Replacements in an antibody Fv modelled against a DNA ligase LigA-related protein

The target is a DNA ligase LigA-related protein from Gammaproteobacteria.

Target sequence: MYTEDQVKEIMQLTGELLQPNNYSDTQSVAMLSKALRFHEYRYYVLSEPLIADIEYDTLYKKLVELETRNPK

Starting Fv, numbered sequentially along each chain: VH: EVKLQQSGAELVKPGASVKLSCTASGFILTTYVFHWVKQRPGQGLEWIGRILTSFLDIKYDPKFQGKATITVDMYSNIAYLRLTSLTSEDTAVYYCGREGAFGKTFLWGAGTTVTVSS VL: DIELTQSPSSVPVTLGESVSISCRSSTSVPVINGQSQLYWFLQRPGQSPQLLIYYASRRASGVSDRFSGSGSGTDFTLRISRVEAGDFGVYYCLQAGASPWTFGSGTKLEIK

Predicted structure:
């Protein structure tokens, strides 16, 4: 369950994460995890996704790459 | 190796309960959806339900509400299916399946045979 | 519940032939992000299911281009070109857009 303010925050975050950015690996893992969890909720719980499947795949691949470098 | 290992065959009495396990190896349960599917001898596939592990959000086919309980243990990396009040209609193979990438990938266990016999 | 009816229920096929399998739904299969939530699985004898097609027409990773899916709304088709020995088993369609998810009745592909 997400509030309207949380939705706005995470959609801004999603837009930033889909573009080149200066976040550290640690910040990126946290932010990507937050965004992916939200978009998963939109898809599987609400059936009302706010991003295209390819955008989700892009975020997912970024997280996998970072986790491979930092297995925490 | 990425795989799902399901618990061994169960021979149980009518009226009993059984808890089936599905252990994930080579990956963490986060960002995956876990499904349970039933197949009676010589018959087709029946969807029981699924759990969205990130939210512990569970959906069941209404036919299985009260019969089946889906849970996960995120620390042990195990998904579970509990079946109660067993009857001969519950004799089947039970598959666990991992869905990823919004349905683009599926990984299945080998199945657990449950036989309900008096 | 959305009911999926497959036809034929079984079909004998000679190696190298092409075959088409039909899946019809009682109501329109849901669409998410423009993608029909219709899937095809193969279950070979004694094995667990294997995903072949997602979103009605997209092949899963590692699936031969001999498999193709098509259709929308209530009518969907799986076509198998140049049938090989590994293609025999039971094919199931699945709708995964509306809860509960429902499998089709199954089509058994048998060697002739």
């Amino acid at each position: 369950m997400y509030t309207e303010d949380q939705v706005k925050e995470i959609m801004q975050l999603t837009g930033e994460l889909l573009q080149p950015n200066n976040y550290s690996d640690t910040q990126s893992v946290a932010m990507l995890s937050k965004a992916l969890r939200f978009h998963e909720y939109r898809y599987y719980v609400l059936s009302e996704p706010l991003i295209a499947d390819i955008e989700y795949d892009t975020l997912y691949k970024k997280l996998v790459e970072l986790e491979t470098r930092n297995p925490k | 190796e990425v795989k799902l290992q399901q618990s061994g065959a169960e021979l149980v009495k009518p009226g009993a309960s059984v808890k089936l396990s599905c252990t994930a190896s080579g990956f963490i349960l986060t960002t995956y959806v876990f499904h349970w599917v039933k197949q009676r001898p010589g018959q087709g596939l029946e969807w029981i339900g699924r759990i969205l592990t990130s939210f512990l959000d569970i959906k069941y086919d209404p036919k299985f509400q009260g019969k089946a309980t889906i849970t996960v243990d995120m620390y042990s990396n195990i998904a579970y299916l509990r079946l109660t009040s067993l009857t001969s209609e519950d004799t089947a193979v039970y598959y666990c399946g991992r869905e990823g990438a919004f349905g683009k990938t599926f990984l299945w266990g080998a199945g657990t045979t449950v036989t309900v016999s008096s | 519940d959305i009911e999926l009816t497959q036809s034929p229920s079984s079909v004998p096929v000679t190696l190298g032939e092409s075959v088409s399998i039909s899946c019809r739904s009682s109501t329109s299969v849901p669409v998410i992000n423009g993608q029909s939530q219709l899937y095809w699985f193969l279950q070979r004898p004694g094995q667990s299911p294997q995903l072949l097609i997602y979103y009605a027409s997209r092949r899963a990773s590692g699936v031969s281009d001999r498999f193709s899916g098509s259709g929308s709304g209530t009518d969907f088709t799986l076509r198998i070109s140049r049938v090989e020995a590994g293609d025999f088993g039971v094919y199931y369609c699945l709708q995964a857009g509306a809860s509960p998810w429902t499998f089709g009745s199954g089509t058994k592909l048998e060697i002739k």

None of these binders has been made or assayed; all structures and binding effects are predictions.

The first variant is VH S54F/G103A. The starting design, the initial baseline, has no reliable pose from which to read either residue's contacts. The variant is a poorer predicted binder and is dropped. Its pose is also uncertain, leaving the decline unexplained.

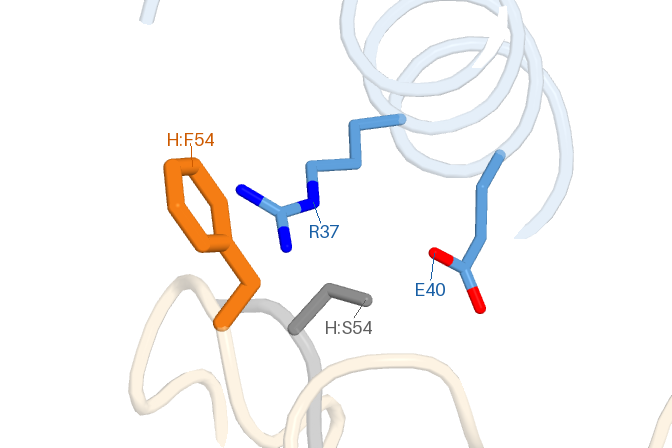
VH S54F near target R37 and E40, with the old side chain gray, the new one orange and target residues blue. In every panel, a dashed line is a polar contact in that particular model; the text counts only contacts that most of the models share.

VH F55N/VL Q35N also replaces residues without established contacts. This variant is expected to be a stronger binder and becomes the baseline. A defined pose emerges: VH N55 hydrogen-bonds to the backbone of target R37 and rests against Y41, while VL N35 hydrogen-bonds to target D53. These polar contacts may help locate the Fv, though neither replacement is tested alone.

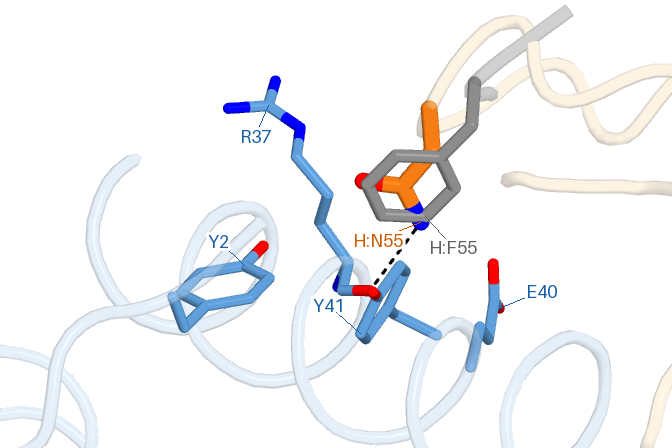
VH F55N with target Y2, R37, E40 and Y41.

VH R50I/VL Y55H changes residues that hydrogen-bond to the target's Y44 backbone and D53, respectively. It is inferior by the score, and its pose is unreliable. Isoleucine has no side-chain donor, and the shorter histidine may not reach D53.

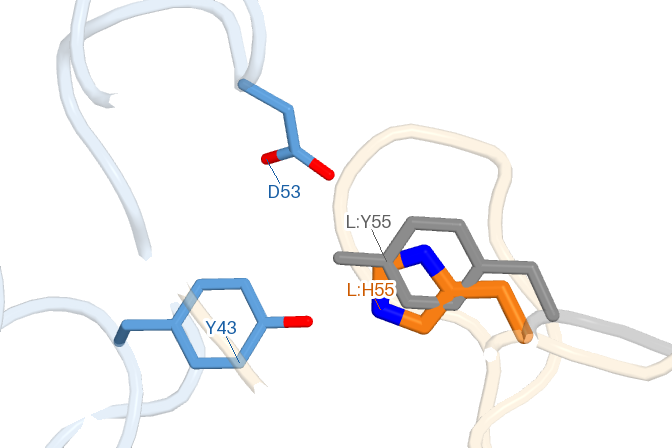
VL Y55H with target Y43 and D53.

In VH T30S/R50Q, the original threonine lies against target Y60 and V64 and hydrogen-bonds to Y60 and, through its backbone, E67; the arginine bonds to the target Y44 backbone. The result is a much poorer predicted binder with no dependable pose. Serine lacks a methyl group for packing and glutamine lacks arginine's reach, so either could contribute.

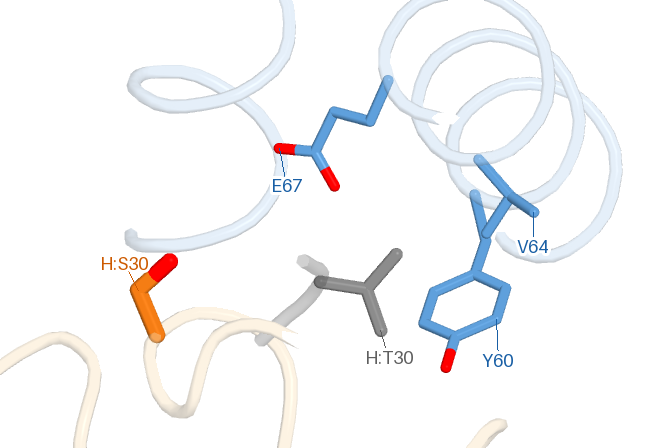
VH T30S laid onto the baseline pose, with target Y60, V64 and E67.

VH N55R/VL N35H replaces the asparagines contacting target R37 and Y41 (VH) and D53 (VL). Predicted binding is essentially unchanged, and the baseline stays. VH R55 keeps Y41 and bonds to target Y2 instead of R37, while VL H35 preserves the D53 bond. VH Y32 gains target Y60, but VH T30 and T31 lose contacts, so the changes may cancel.

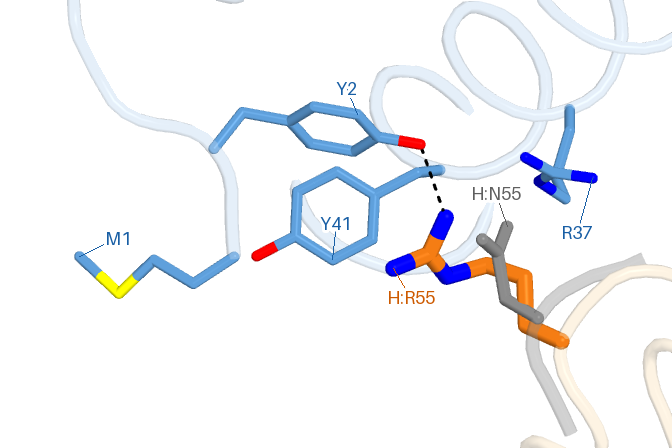
VH N55R with target M1, Y2, R37 and Y41.

VH T31Y/D57G alters a threonine hydrogen-bonded to target E40 and an aspartate lying against target V45. The variant is expected to be a far weaker binder, and no clear pose is found. Tyrosine may fit poorly beside E40, or glycine may loosen CDR-H2 while giving up the V45 contact.

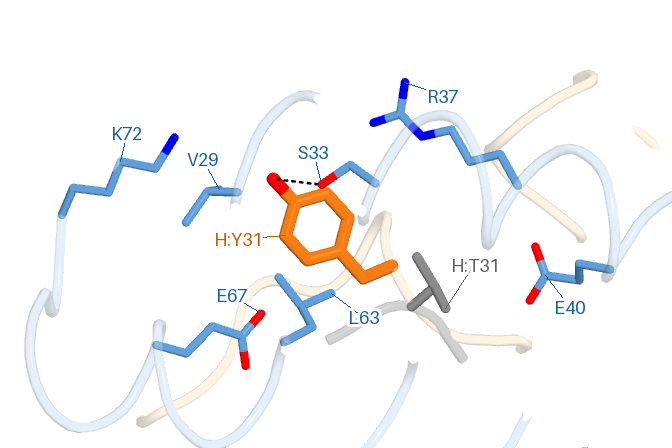
VH T31Y with nearby target residues, including S33, R37 and E40.

VH E99 both touches and hydrogen-bonds to target Y44, and VL N35 bonds to target D53. Replacing them in VH E99W/VL N35R gives a design that is far inferior by the score. Its placement is uncertain. Tryptophan cannot accept a hydrogen bond as glutamate does, and arginine, despite a charge complementary to D53, may be too long.

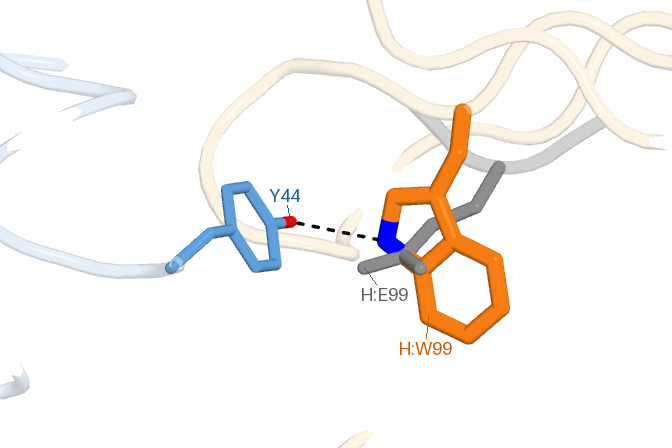
VH E99W with target Y44.

VL N33R/N35H changes two asparagines bonded to target D53; N33 also touches target P49 and bonds to the I51 backbone. A much poorer predicted binder results, without a trustworthy pose. Because VL N35H was tolerated earlier, N33R is the likelier cause: arginine probably cannot reproduce these short-range bonds.

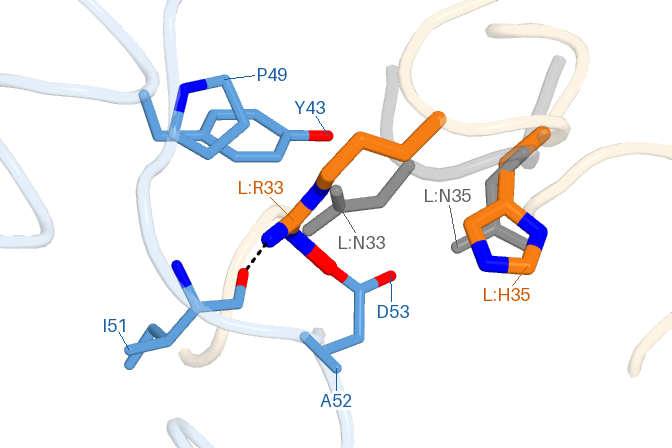
VL N33R/N35H with target Y43, P49, I51, A52 and D53.

In VH S54P/VL Y55T, the outgoing serine touches target R37 and hydrogen-bonds to it through its backbone and also to E40; the tyrosine bonds to target D53. Binding is expected to be far weaker, and the pose becomes unreliable. Proline has neither a hydroxyl nor a backbone NH, and threonine is probably too short to reach D53.

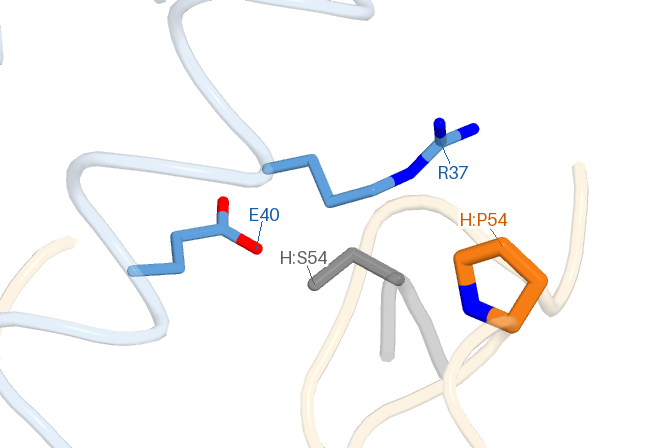
VH S54P laid onto the baseline pose, with target R37 and E40.

VH I28Y/G103I replaces an isoleucine touching target V64 and a glycine that grazes target Y44. The variant is about level by the score and is not adopted. VH Y28 only brushes the target's C-terminal end, while VH I103 touches target D57 and bonds to it through its backbone. Other CDR-H3 gains may be offset by losses, including VH T31's bond to target E40.

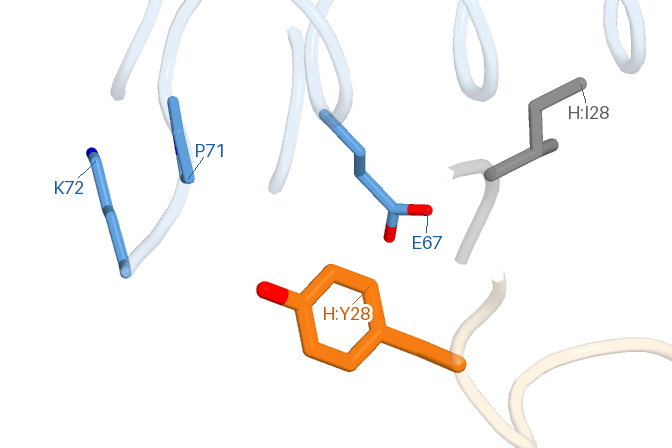
VH I28Y with target E67, P71 and K72, the old binder laid onto the new pose.

VL I32M/N33F changes the isoleucine against target Y43 and P49 and the asparagine contacting target P49, I51 and D53. This is a poorer predicted binder, with an unresolved pose. Phenylalanine cannot supply the asparagine's hydrogen bonds, and flexible methionine may pack less snugly.

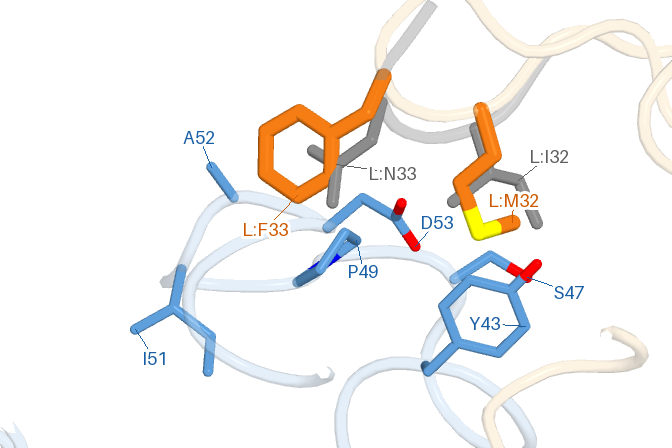
VL I32M/N33F with target Y43, S47, P49, I51, A52 and D53.

Before VH L29V/A101G, the leucine has only a backbone hydrogen bond to target E67, and the alanine lightly touches target Y56 and Y60. The variant is a much better predicted binder and becomes the baseline. VH V29 now nestles against target Y60, L63 and V64, while VH G101 makes little contact. VH T31 exchanges its E40 bond for a backbone bond to target Y60, and VH T30 loses contacts. The smaller side chains may let both loops settle against this helix, though their contributions are not separated.

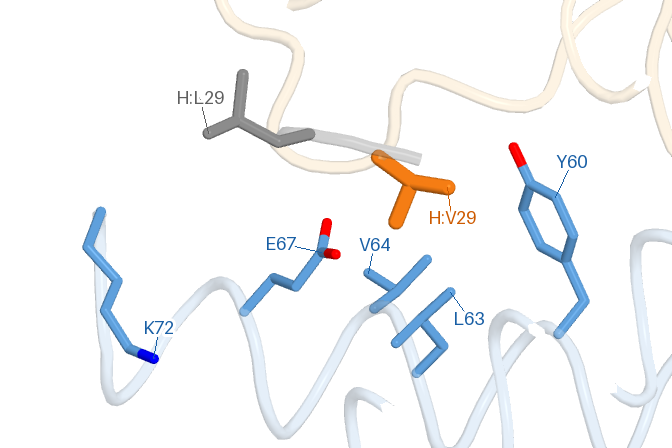
VH L29V with target Y60, L63, V64, E67 and K72.

VH I28F/R50F replaces an isoleucine now against target E67 and T68 and the arginine bonded to the target Y44 backbone. The expectation is a weaker binder. VH F28 touches only E67, and VH F50 meets Y44 without a hydrogen bond; VH N55 also loses its R37 bond. Every variant replacing VH R50 has declined, suggesting that its long donor side chain matters.

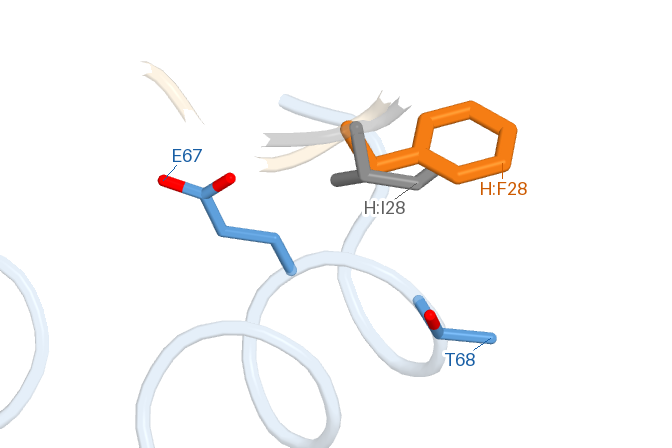
VH I28F with target E67 and T68.

VH I28L/S54D changes the same isoleucine and the serine that touches target R37 and bonds to E40. It is far inferior by the score. The pose shifts, VH L28 scarcely makes contact, and VH V29 leaves its hydrophobic patch. VH D54 keeps R37 but loses the E40 bond, plausibly because the carboxylates repel.

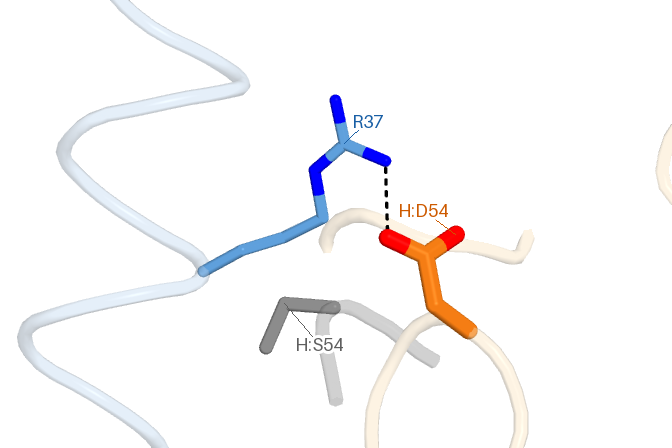
VH S54D with target R37, the old binder laid onto the new pose.

VL I32T/N35M replaces the residues that cover target Y43 and P49 and bond to D53, respectively. The variant is expected to be a much weaker binder and cannot be placed reliably. Threonine offers less hydrophobic surface, and methionine has no donor for D53.

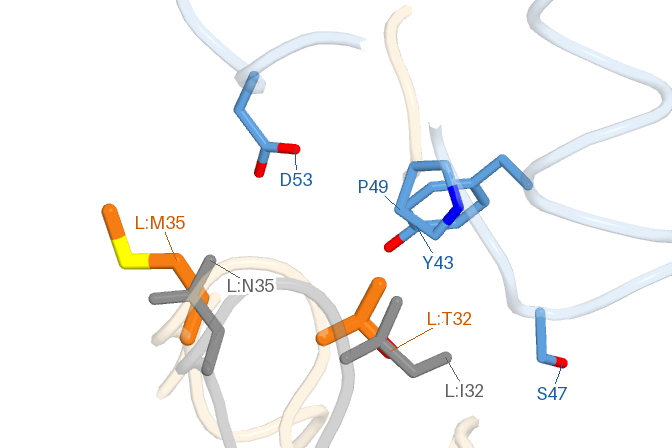
VL I32T/N35M with target Y43, S47, P49 and D53.

In VH Y32F/F102L, the original tyrosine touches target Y60, and the phenylalanine sits among target Y43, Y44, D53 and Y56. The pair yields a poorer predicted binder. VH F32 only grazes Y60, VH L102 keeps the tyrosines but loses D53, and VH T31 loses its backbone bond. Leucine may fill this aromatic site less completely, though the missing hydroxyl could also matter.

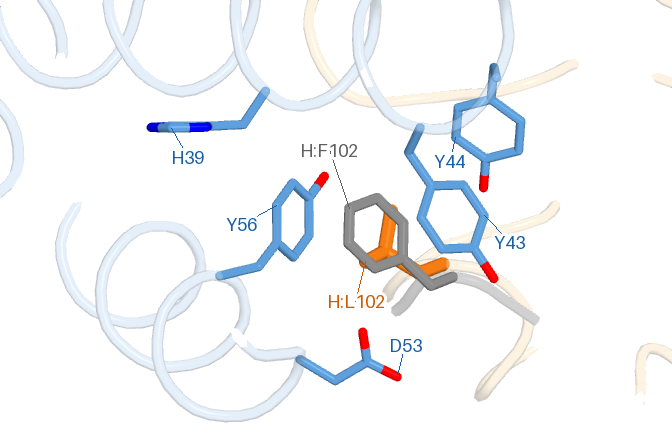
VH F102L with target H39, Y43, Y44, D53 and Y56.

VH V29L/G101P replaces the valine against target Y60, L63 and V64 and the glycine skimming target Y56 and D57. By the score, it is greatly inferior. VH P101 touches target Y56 and Y60, but VH L29 has no persistent contact, VH N55 loses its contacts, and the VH K104 salt bridge to target D57 breaks. Leucine again fails to occupy the patch, and proline may distort CDR-H3.

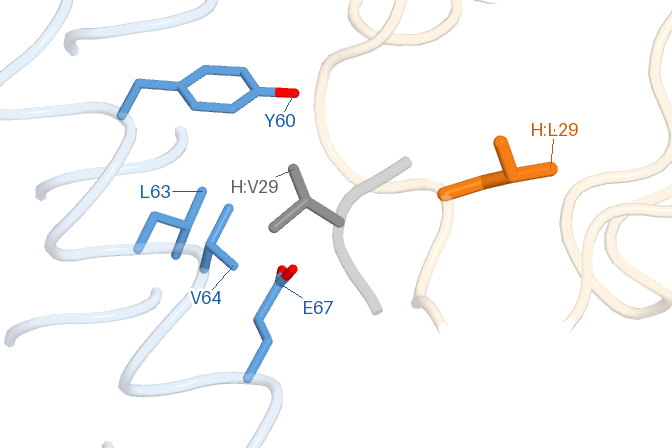
VH V29L with target Y60, L63, V64 and E67.

VH T31H/G100W changes a threonine whose backbone bonds to target Y60 and a glycine without lasting contact. This variant is expected to be a stronger binder and is kept. VH H31 retains the backbone bond, adds a hydrogen bond to target E40, and packs against S33, L36, E40 and Y60. VH W100 also lies against target Y60. Both rings probably fill unused space, but the credit cannot be divided.

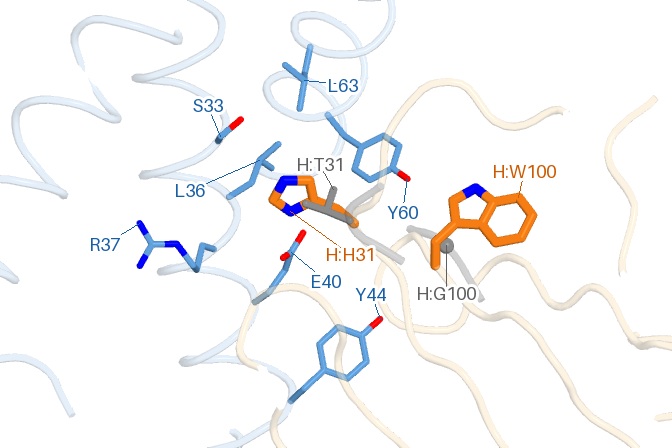
VH T31H/G100W with target S33, L36, R37, E40, Y44, Y60 and L63.

The best design carries VH L29V/T31H/F55N/G100W/A101G and VL Q35N. It is a far better predicted binder than the start, with a confidently modelled interface.

Final sequence: VH: EVKLQQSGAELVKPGASVKLSCTASGFIVTHYVFHWVKQRPGQGLEWIGRILTSNLDIKYDPKFQGKATITVDMYSNIAYLRLTSLTSEDTAVYYCGREWGFGKTFLWGAGTTVTVSS VL: DIELTQSPSSVPVTLGESVSISCRSSTSVPVINGNSQLYWFLQRPGQSPQLLIYYASRRASGVSDRFSGSGSGTDFTLRISRVEAGDFGVYYCLQAGASPWTFGSGTKLEIK

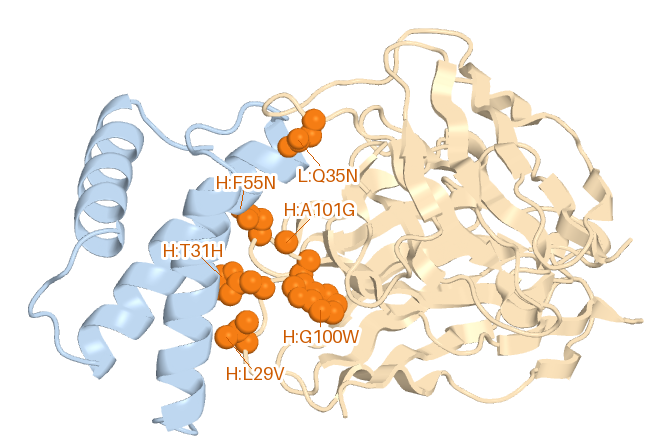
The final complex, with the target pale blue, the binder pale orange and side chains differing from the start as orange spheres.

With the caveat that all replacements were paired, the predictions favor close packing around the target's tyrosines. Compact VH V29 suits the target Y60, L63 and V64 patch, with VH H31 and W100 also covering Y60 and a small residue at VH 101. Aromatic VH F102 suits target Y43, Y44 and Y56, and hydrophobic VL I32 suits Y43 and P49.

The predictions also favor polar partners of suitable length: VH R50 and E99 for target Y44, VH H31 and S54 for E40, VH N55 for the R37 backbone, VH K104 for D57, and VL N33, N35 and Y55 for D53. VH R55 and VL H35 appear tolerable together. The modelled results argue against removing these hydrogen-bonding groups, placing an acid beside target E40, introducing proline at VH 54 or 101, or putting long arginines in CDR-L1 near target D53.